Biochemist: A tyrosine sits at the heart of this largely helical site on our target, a STAS-like domain-containing protein from Alphaproteobacteria. The binder is a nanobody.

The target sequence is: MVITVLDHVPHCYTPQDGTVILALLRPAFARGQRITLSFSGVSDVPSSFINASLVPFVQAYGADWVKAHLVLTGVTRQVADMVRRCFANAERILEAA

The starting nanobody is: QVQLVESGGGSVQAGGSLRLSCAASGVTFSEATMGWFRQAPGKQREFVAAIYPFSGSTYYADSVKGRFTITRDNAKNTMYLQMDSLKPEDTAVYYCNARYLSESGKVKIYWGQGTQVTVSS

Computed backbone of the complex, before any changes:
Amino acid sequence: MVITVLDHVPHCYTPQDGTVILALLRPAFARGQRITLSFSGVSDVPSSFINASLVPFVQAYGADWVKAHLVLTGVTRQVADMVRRCFANAERILEAA
Amino acid sequence: QVQLVESGGGSVQAGGSLRLSCAASGVTFSEATMGWFRQAPGKQREFVAAIYPFSGSTYYADSVKGRFTITRDNAKNTMYLQMDSLKPEDTAVYYCNARYLSESGKVKIYWGQGTQVTVSS
Repeated sequence: MVITVLDHVPHCYTPQDGTVILALLRPAFARGQRITLSFSGVSDVPSSFINASLVPFVQAYGADWVKAHLVLTGVTRQVADMVRRCFANAERILEAA
Repeated sequence: QVQLVESGGGSVQAGGSLRLSCAASGVTFSEATMGWFRQAPGKQREFVAAIYPFSGSTYYADSVKGRFTITRDNAKNTMYLQMDSLKPEDTAVYYCNARYLSESGKVKIYWGQGTQVTVSS
């Protein structure tokens, strides 16, 4: 299953933009589906977007599960680095609970 | 309302085994990450093991790998922790924990009241 971010939001600037993406992913993940999320056309994202779109799955399901079920494509270096940092921070919260 | 109830704690000698159970109501185990944490006297609560929703993949703290096994029975809404080769340092109150993603995208976390495990030399 492939979801292209800019097919569903005009840009990736805000937490509200992120919640649109979360809402698309949540039912597919609930069925255990593997998803390809394409960032084609997206140059950069703030942490607020990643924290609203993807991090809740890491907090609920764990980073290993998310990495097994979510493939990111079309990412710039900035987007990839932001995702990596946000996931690392979310993993510390899981283990510290 | 969500309730988690641990059972199966007790006292054993080093090298012994115990099996903990966590029964849940108000949450569907197949949609939640279920886990075990423990807290020894005078120490911070620490992660022990988790089992993820859907795939049932498991994750363990390094200190318990190879000795502890987490499993779940989704039909009974019950999770288990099989603890083998117990050591005195495993002595703690063991808590089960559930975390899941609400429809609104919020992570919800629930804790049991704990069960005591004591391992003597």

How do they meet?

Structural biologist: All structures and binding effects here come from computation, not measurement. Numbering runs sequentially along each chain, not by an antibody scheme. That tyrosine, target Tyr61, lies against the binder's CDR2 residues Tyr52, Pro53 and Phe54. From CDR3, Leu101 meets target Arg26, Pro56 and Phe57. Each step mutates the best binder so far, the template.

Biochemist: What does E31V do in CDR1?

Structural biologist: It ranks about the same, so the template stays. Glu31 only grazes target Tyr61, and valine finds no lasting partner, which suggests there is little to lose here in this design.

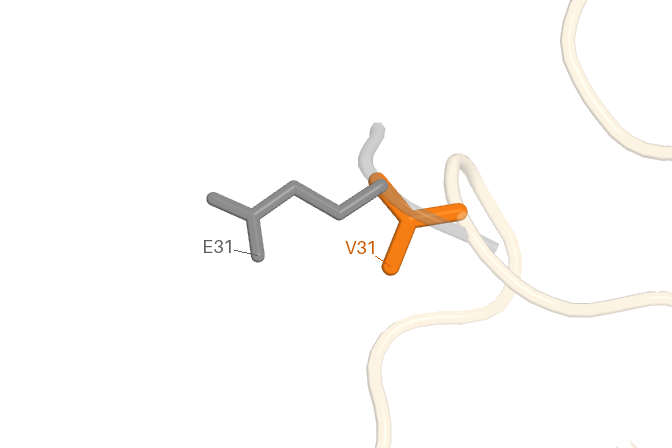
E31V, with no target residue near enough to draw; close-ups show old side chains in gray, new ones in orange and target residues in blue. Here and below, any dashes link polar atoms that lie close in one sampled model; the text follows the consensus of the predictions, so the two can differ.

Biochemist: How about F54A in CDR2, with R99F and L101I in CDR3?

Structural biologist: Computed binding goes down, and the set is dropped. In the template, Phe54 rests against target Phe29, Ala30, Tyr61 and Trp65, while binder Arg99 meets target Leu94. The variant cannot be placed reliably. Stripping a ring from that aromatic patch is a plausible cause, but the mutations aren't separated.

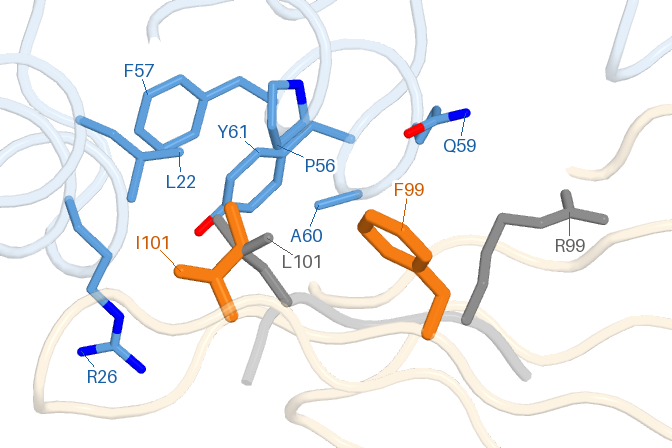
L101I and R99F, with target residues including Arg26, Pro56, Phe57 and Gln59.

Biochemist: And a positive charge in CDR2, S55K?

Structural biologist: It is expected to make little difference and isn't kept. Ser55 brushes target Trp65, whereas lysine brushes target Gly32. Elsewhere, binder Val107 gains some packing while Phe37 and Tyr52 lose some.

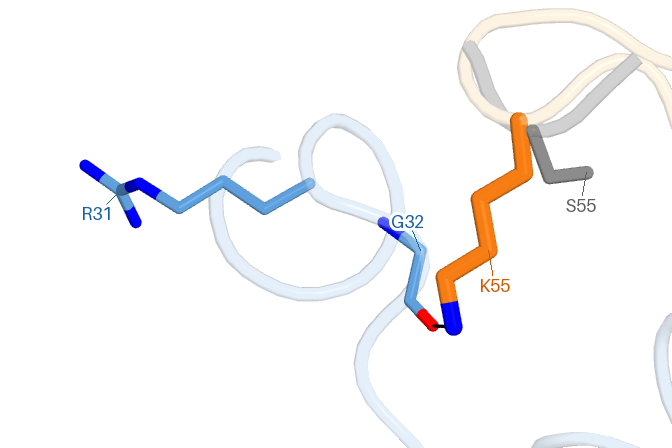
S55K near target Arg31 and Gly32, with the old binder overlaid on the new pose.

Biochemist: What about Y59R, further along CDR2?

Structural biologist: That ranks better and becomes the template. Binder Tyr59 has no stable contact, but arginine forms a salt bridge with target Glu95. Its long, positive side chain probably helps by reaching an acid that tyrosine leaves unused.

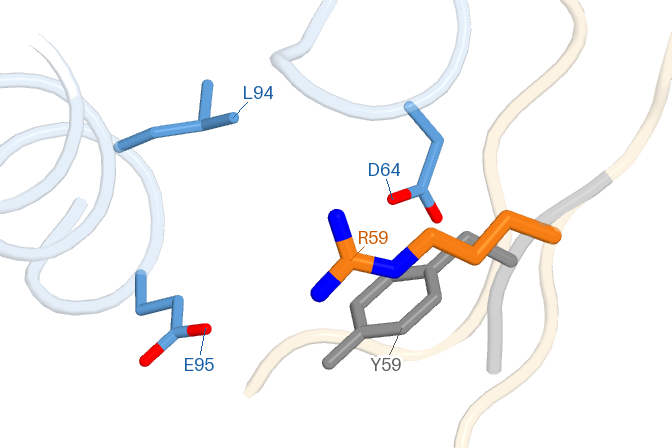
Y59R with target Asp64, Leu94 and Glu95.

Biochemist: What happens with E103W in CDR3?

Structural biologist: Computed binding holds about level, and glutamate stays. Glu103 lies against target Arg26, which tryptophan hardly reaches. An indole can stack on arginine, but no such pairing appears here.

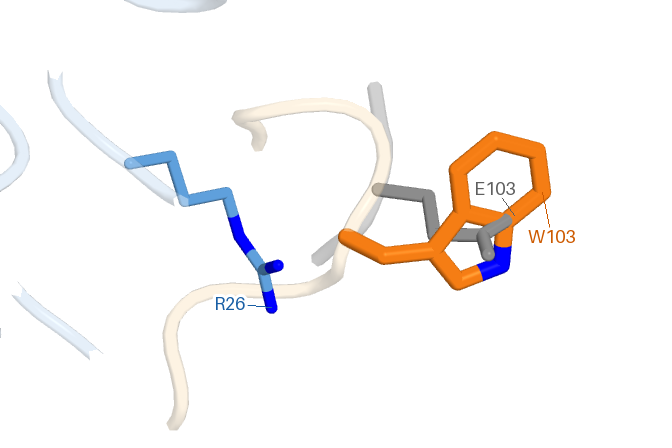
E103W beside target Arg26.

Biochemist: And T33L, exchanging a polar CDR1 residue for a hydrophobic one?

Structural biologist: It ranks far better and is carried forward. Thr33 hydrogen-bonds to the backbone of target Ala60; leucine gives that up and packs against target Leu94. Binder Tyr52 now reaches that same leucine, and binder Pro53 settles onto target Ala60. I infer that a joined-up hydrophobic patch is worth more here than the hydrogen bond.

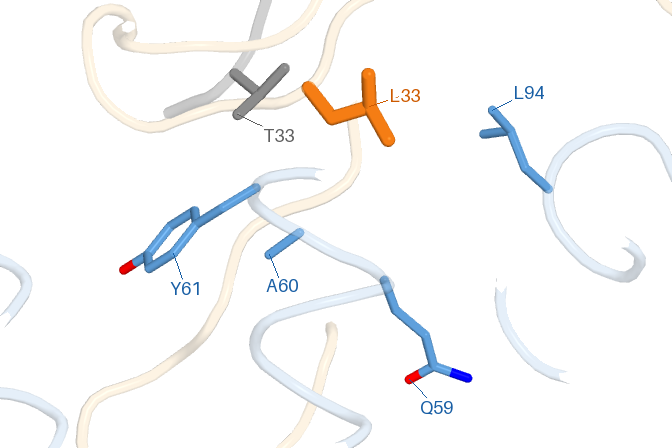
T33L with target Gln59, Ala60, Tyr61 and Leu94.

Biochemist: Back in CDR2, how does S55Y fare?

Structural biologist: Computed binding falls sharply, so serine stays. Where serine skims target Trp65, tyrosine packs against both Trp65 and His69. However, binder Tyr52 loses target Leu94, and binder Pro53 loses target Ala60. The ring may gain its contacts at the expense of how the rest of the loop sits.

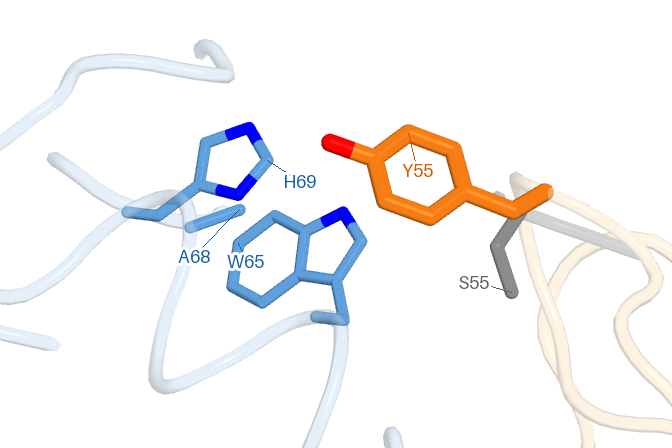
S55Y with target Trp65, Ala68 and His69.

Biochemist: What about G105Y in CDR3?

Structural biologist: It is expected to hurt a great deal and is discarded. Gly105 lightly touches target Leu22 and Pro56, while tyrosine lies along target Leu22, Ala23 and Arg26. Binder Tyr52 again loses target Leu94. Perhaps the loop needs glycine's small size or backbone freedom more than extra packing.

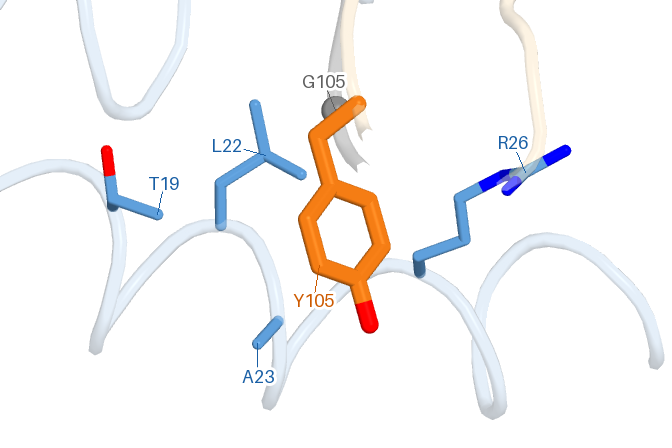
G105Y with target Thr19, Leu22, Ala23 and Arg26.

Biochemist: This step combines S57R in CDR2 with L101I and V107T in CDR3. What happens?

Structural biologist: Computed binding goes up, and all three enter the template. Ser57 has no steady partner, whereas Arg57 makes a salt bridge with target Asp64. Leu101 by now touches target Arg26 and Phe57; isoleucine keeps those and adds Pro56 and Ala60. Binder Val107 packs against target Pro56 and Gln59, but threonine merely grazes the proline. Binder Arg99 also gains a hydrogen bond to target Gln59, and binder Leu33 and Tyr52 pick up target Ala60. Both the charge pair and the broader packing could contribute, so no single mutation gets the credit.

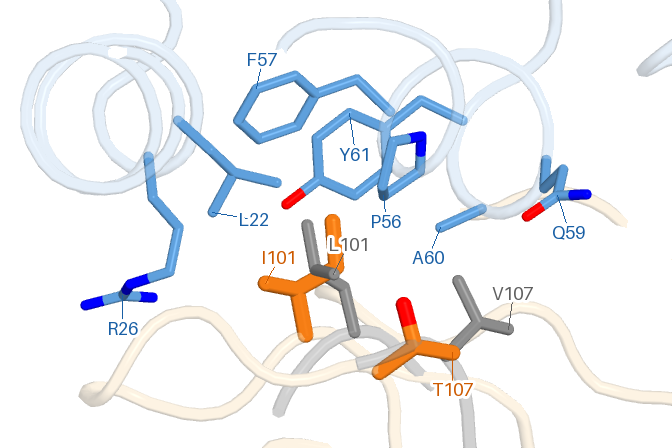
L101I and V107T, with target residues including Arg26, Pro56, Phe57, Gln59 and Ala60.

Biochemist: And N97V, R99K and Y100A together, at the start of CDR3?

Structural biologist: The trio ranks better and is kept. Binder positions 97 and 100 make no persistent target contact before or after. Lys99 still leans on target Gln59 but lacks arginine's hydrogen bond. Those local changes don't explain the gain. Elsewhere, binder Glu31 gains a hydrogen bond to target Tyr61, binder Ile101 packs against that ring, and binder Phe54 picks up target Ala30, although binder Tyr52 and Glu103 lose some packing. The effect may be indirect, through loop shape.

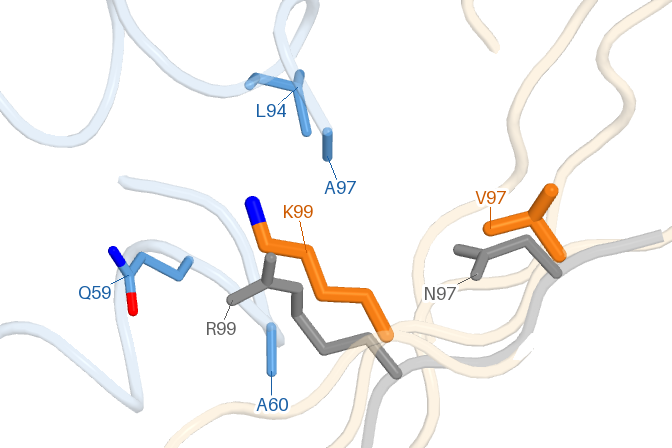
R99K and N97V with target Gln59, Ala60, Leu94 and Ala97.

Biochemist: What about a mutation in each CDR: L33R, F54W and I101R?

Structural biologist: That ranks far worse, leaving the template unchanged. No dependable pose emerges. Leu33 and Ile101 both cover target Ala60 in the template, so arginines might force charge into a largely nonpolar area. Tryptophan might also crowd the space by target Tyr61 and Trp65. I can't tell which matters most.

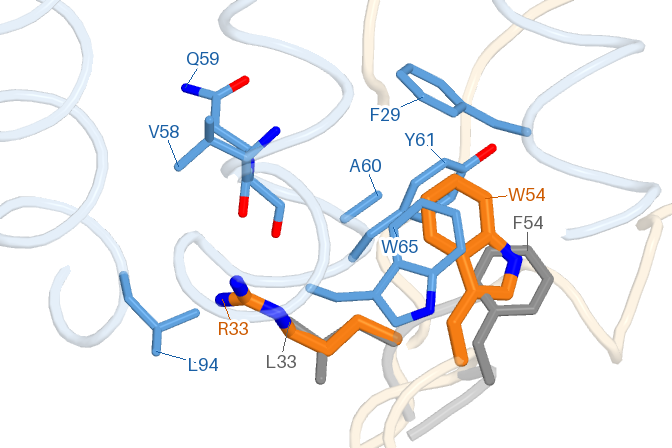
F54W and L33R overlaid on the earlier pose, with target residues including Phe29, Ala60, Tyr61 and Trp65.

Biochemist: How does CDR3 take I101Y, S102G and G105N?

Structural biologist: Computed binding drops steeply, and none is retained. In the template, the backbones of Ile101 and Ser102 hydrogen-bond to target Arg26, and binder Gly105 sits close to target Leu22 and Pro56. The variant's placement is too uncertain to read contacts from. Adding bulk while changing where the loop can flex could disrupt that arrangement.

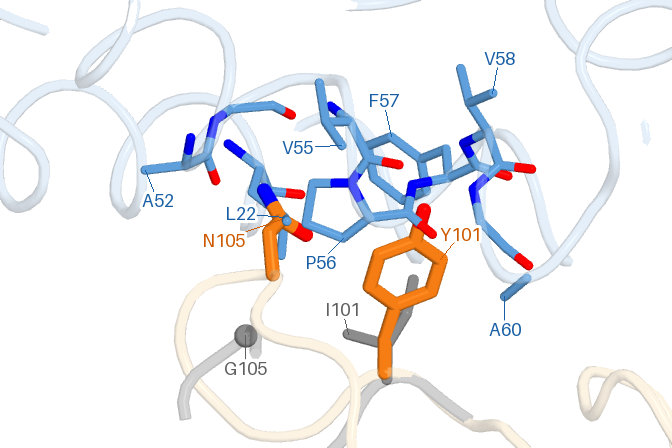
I101Y and G105N overlaid on the earlier pose, with target residues including Leu22, Pro56, Phe57 and Ala60.

Biochemist: And L33D, F54M and I109L, again across the CDRs?

Structural biologist: Together they are expected to hurt badly, so the template stands. There is no trustworthy pose here either. Aspartate would put a charge where Leu33 covers target Ala60, and methionine would remove the ring lying against target Tyr61 and Trp65. Binder Ile109 has no regular contact, making it a less obvious suspect, though it isn't cleared.

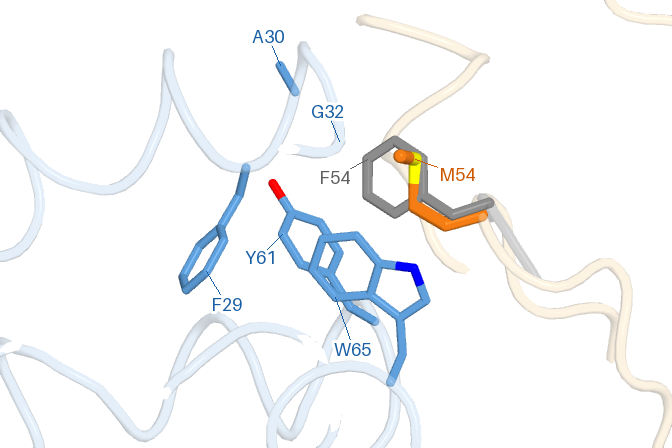
F54M overlaid on the earlier pose, with target Phe29, Ala30, Gly32, Tyr61 and Trp65.

Biochemist: What does T107P do on its own in CDR3?

Structural biologist: It ranks far worse, and threonine stays. In the current template, Thr107 both hydrogen-bonds to target Gln59 and packs against it. With proline, the complex cannot be modelled confidently. Proline has neither a hydroxyl nor a backbone NH, and it restricts the chain, so it probably costs the hydrogen bond, the loop shape or both.

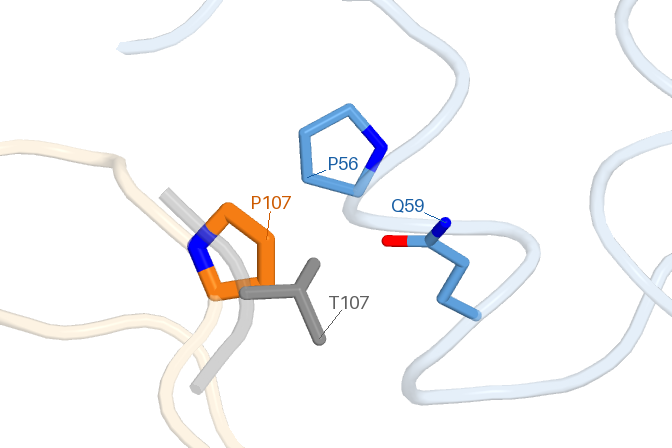
T107P with target Pro56 and Gln59.

Biochemist: And G105P in the same loop?

Structural biologist: Computed binding goes down a long way, so glycine remains. Its light touch on target Leu22 and Pro56 disappears, and the binder shifts. Binder Glu31 loses its salt bridge to target Arg26 and its hydrogen bond to target Tyr61, while binder Leu33 leaves target Ala60. Since tyrosine is also costly here, the loop seems to depend on a shape that glycine allows.

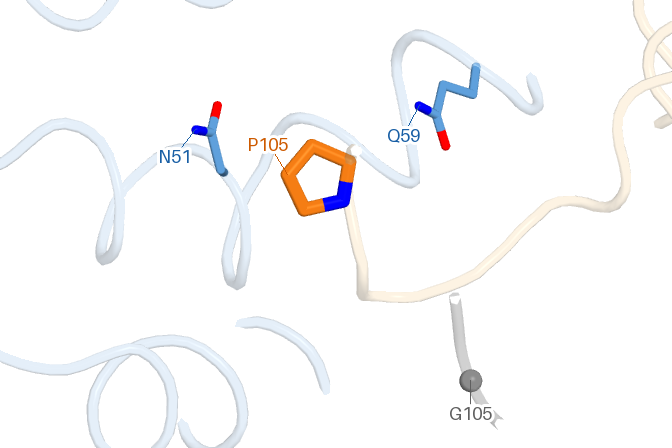
G105P with target Asn51 and Gln59, the old binder overlaid on the new pose.

Biochemist: What about I101F, also in CDR3?

Structural biologist: It is expected to hurt and isn't adopted. Phenylalanine keeps most of isoleucine's packing and adds target Leu22, but loses target Ala60 and the backbone hydrogen bond to target Arg26. Binder Ser102 loses its bond to that arginine too. The larger ring may hold the loop's backbone out of position.

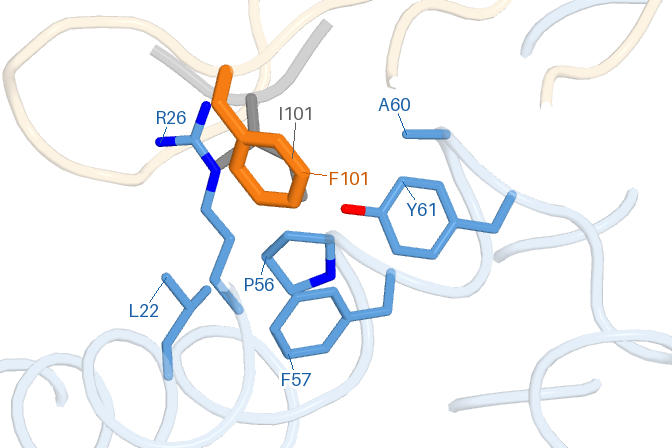
I101F with target Leu22, Arg26, Pro56, Phe57, Ala60 and Tyr61.

Biochemist: How about Y52F and F54L in CDR2, with I101L in CDR3?

Structural biologist: The combination ranks far worse and is set aside. The binder moves on the target. Phe52 keeps tyrosine's contacts with target Tyr61 and Gly62 and adds Gln59, Ala60 and Leu94. Binder Leu54 abandons target Ala30 and Trp65 and makes a backbone hydrogen bond with target Ala60. Binder Leu101 loses isoleucine's whole network and just skims target Gln59. The anchoring by binder Glu31 and Leu33 goes as well. Apparently shape matters beyond hydrophobicity, though the blame can't be divided.

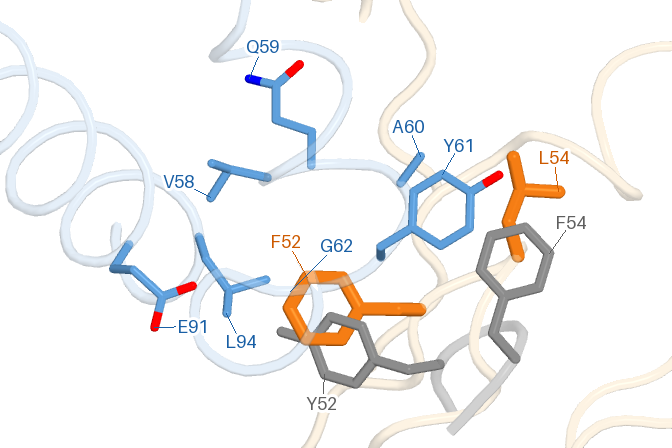
Y52F and F54L, with target residues including Gln59, Ala60, Tyr61, Gly62 and Leu94.

Biochemist: Which design comes out best overall?

Structural biologist: The one carrying T33L, S57R, Y59R, N97V, R99K, Y100A, L101I and V107T. It ranks far better than the start, and its interface is confidently predicted.

Its sequence is: QVQLVESGGGSVQAGGSLRLSCAASGVTFSEALMGWFRQAPGKQREFVAAIYPFSGRTRYADSVKGRFTITRDNAKNTMYLQMDSLKPEDTAVYYCVAKAISESGKTKIYWGQGTQVTVSS

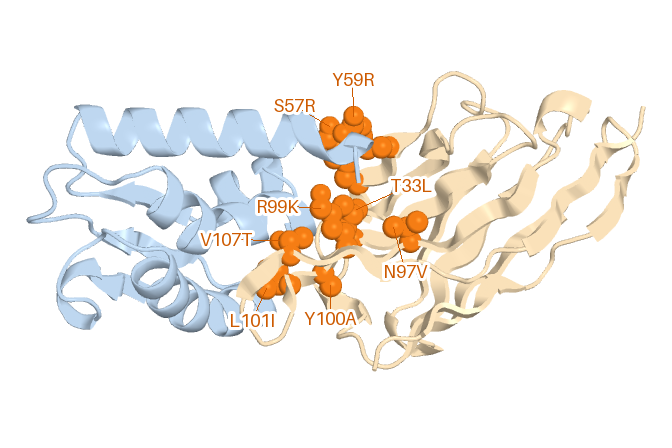
The final complex, with the target in pale blue, the binder in pale orange and side chains that differ from the start as orange spheres.

Biochemist: So what does this target want from a binder?

Structural biologist: The predictions favor close-fitting nonpolar cover over target Ala60 and Tyr61, supplied by binder Leu33, Tyr52, Pro53, Phe54 and Ile101. Leucine at 33 has the clearest individual support. At 101, isoleucine is preferred to phenylalanine. The binder's Phe54 ring extends to target Ala30 and Trp65, although its replacements appear only in combinations.

Around that core, they favor complementary polar groups. Target Arg26 takes binder Glu31 and the backbone of Ile101 and Ser102, while target Gln59 takes binder Thr107 and Lys99. Arginines in CDR2 suit the nearby acids: Arg57 pairs with target Asp64, and Arg59 pairs with target Glu95 when introduced, though that bridge isn't among the final contacts.

They also favor keeping the binder's Gly105, and avoiding proline at 107, tyrosine at 55 and probably charges at 33 or 101. Extra bulk that gains contacts locally while unseating its neighbors is expected to hurt.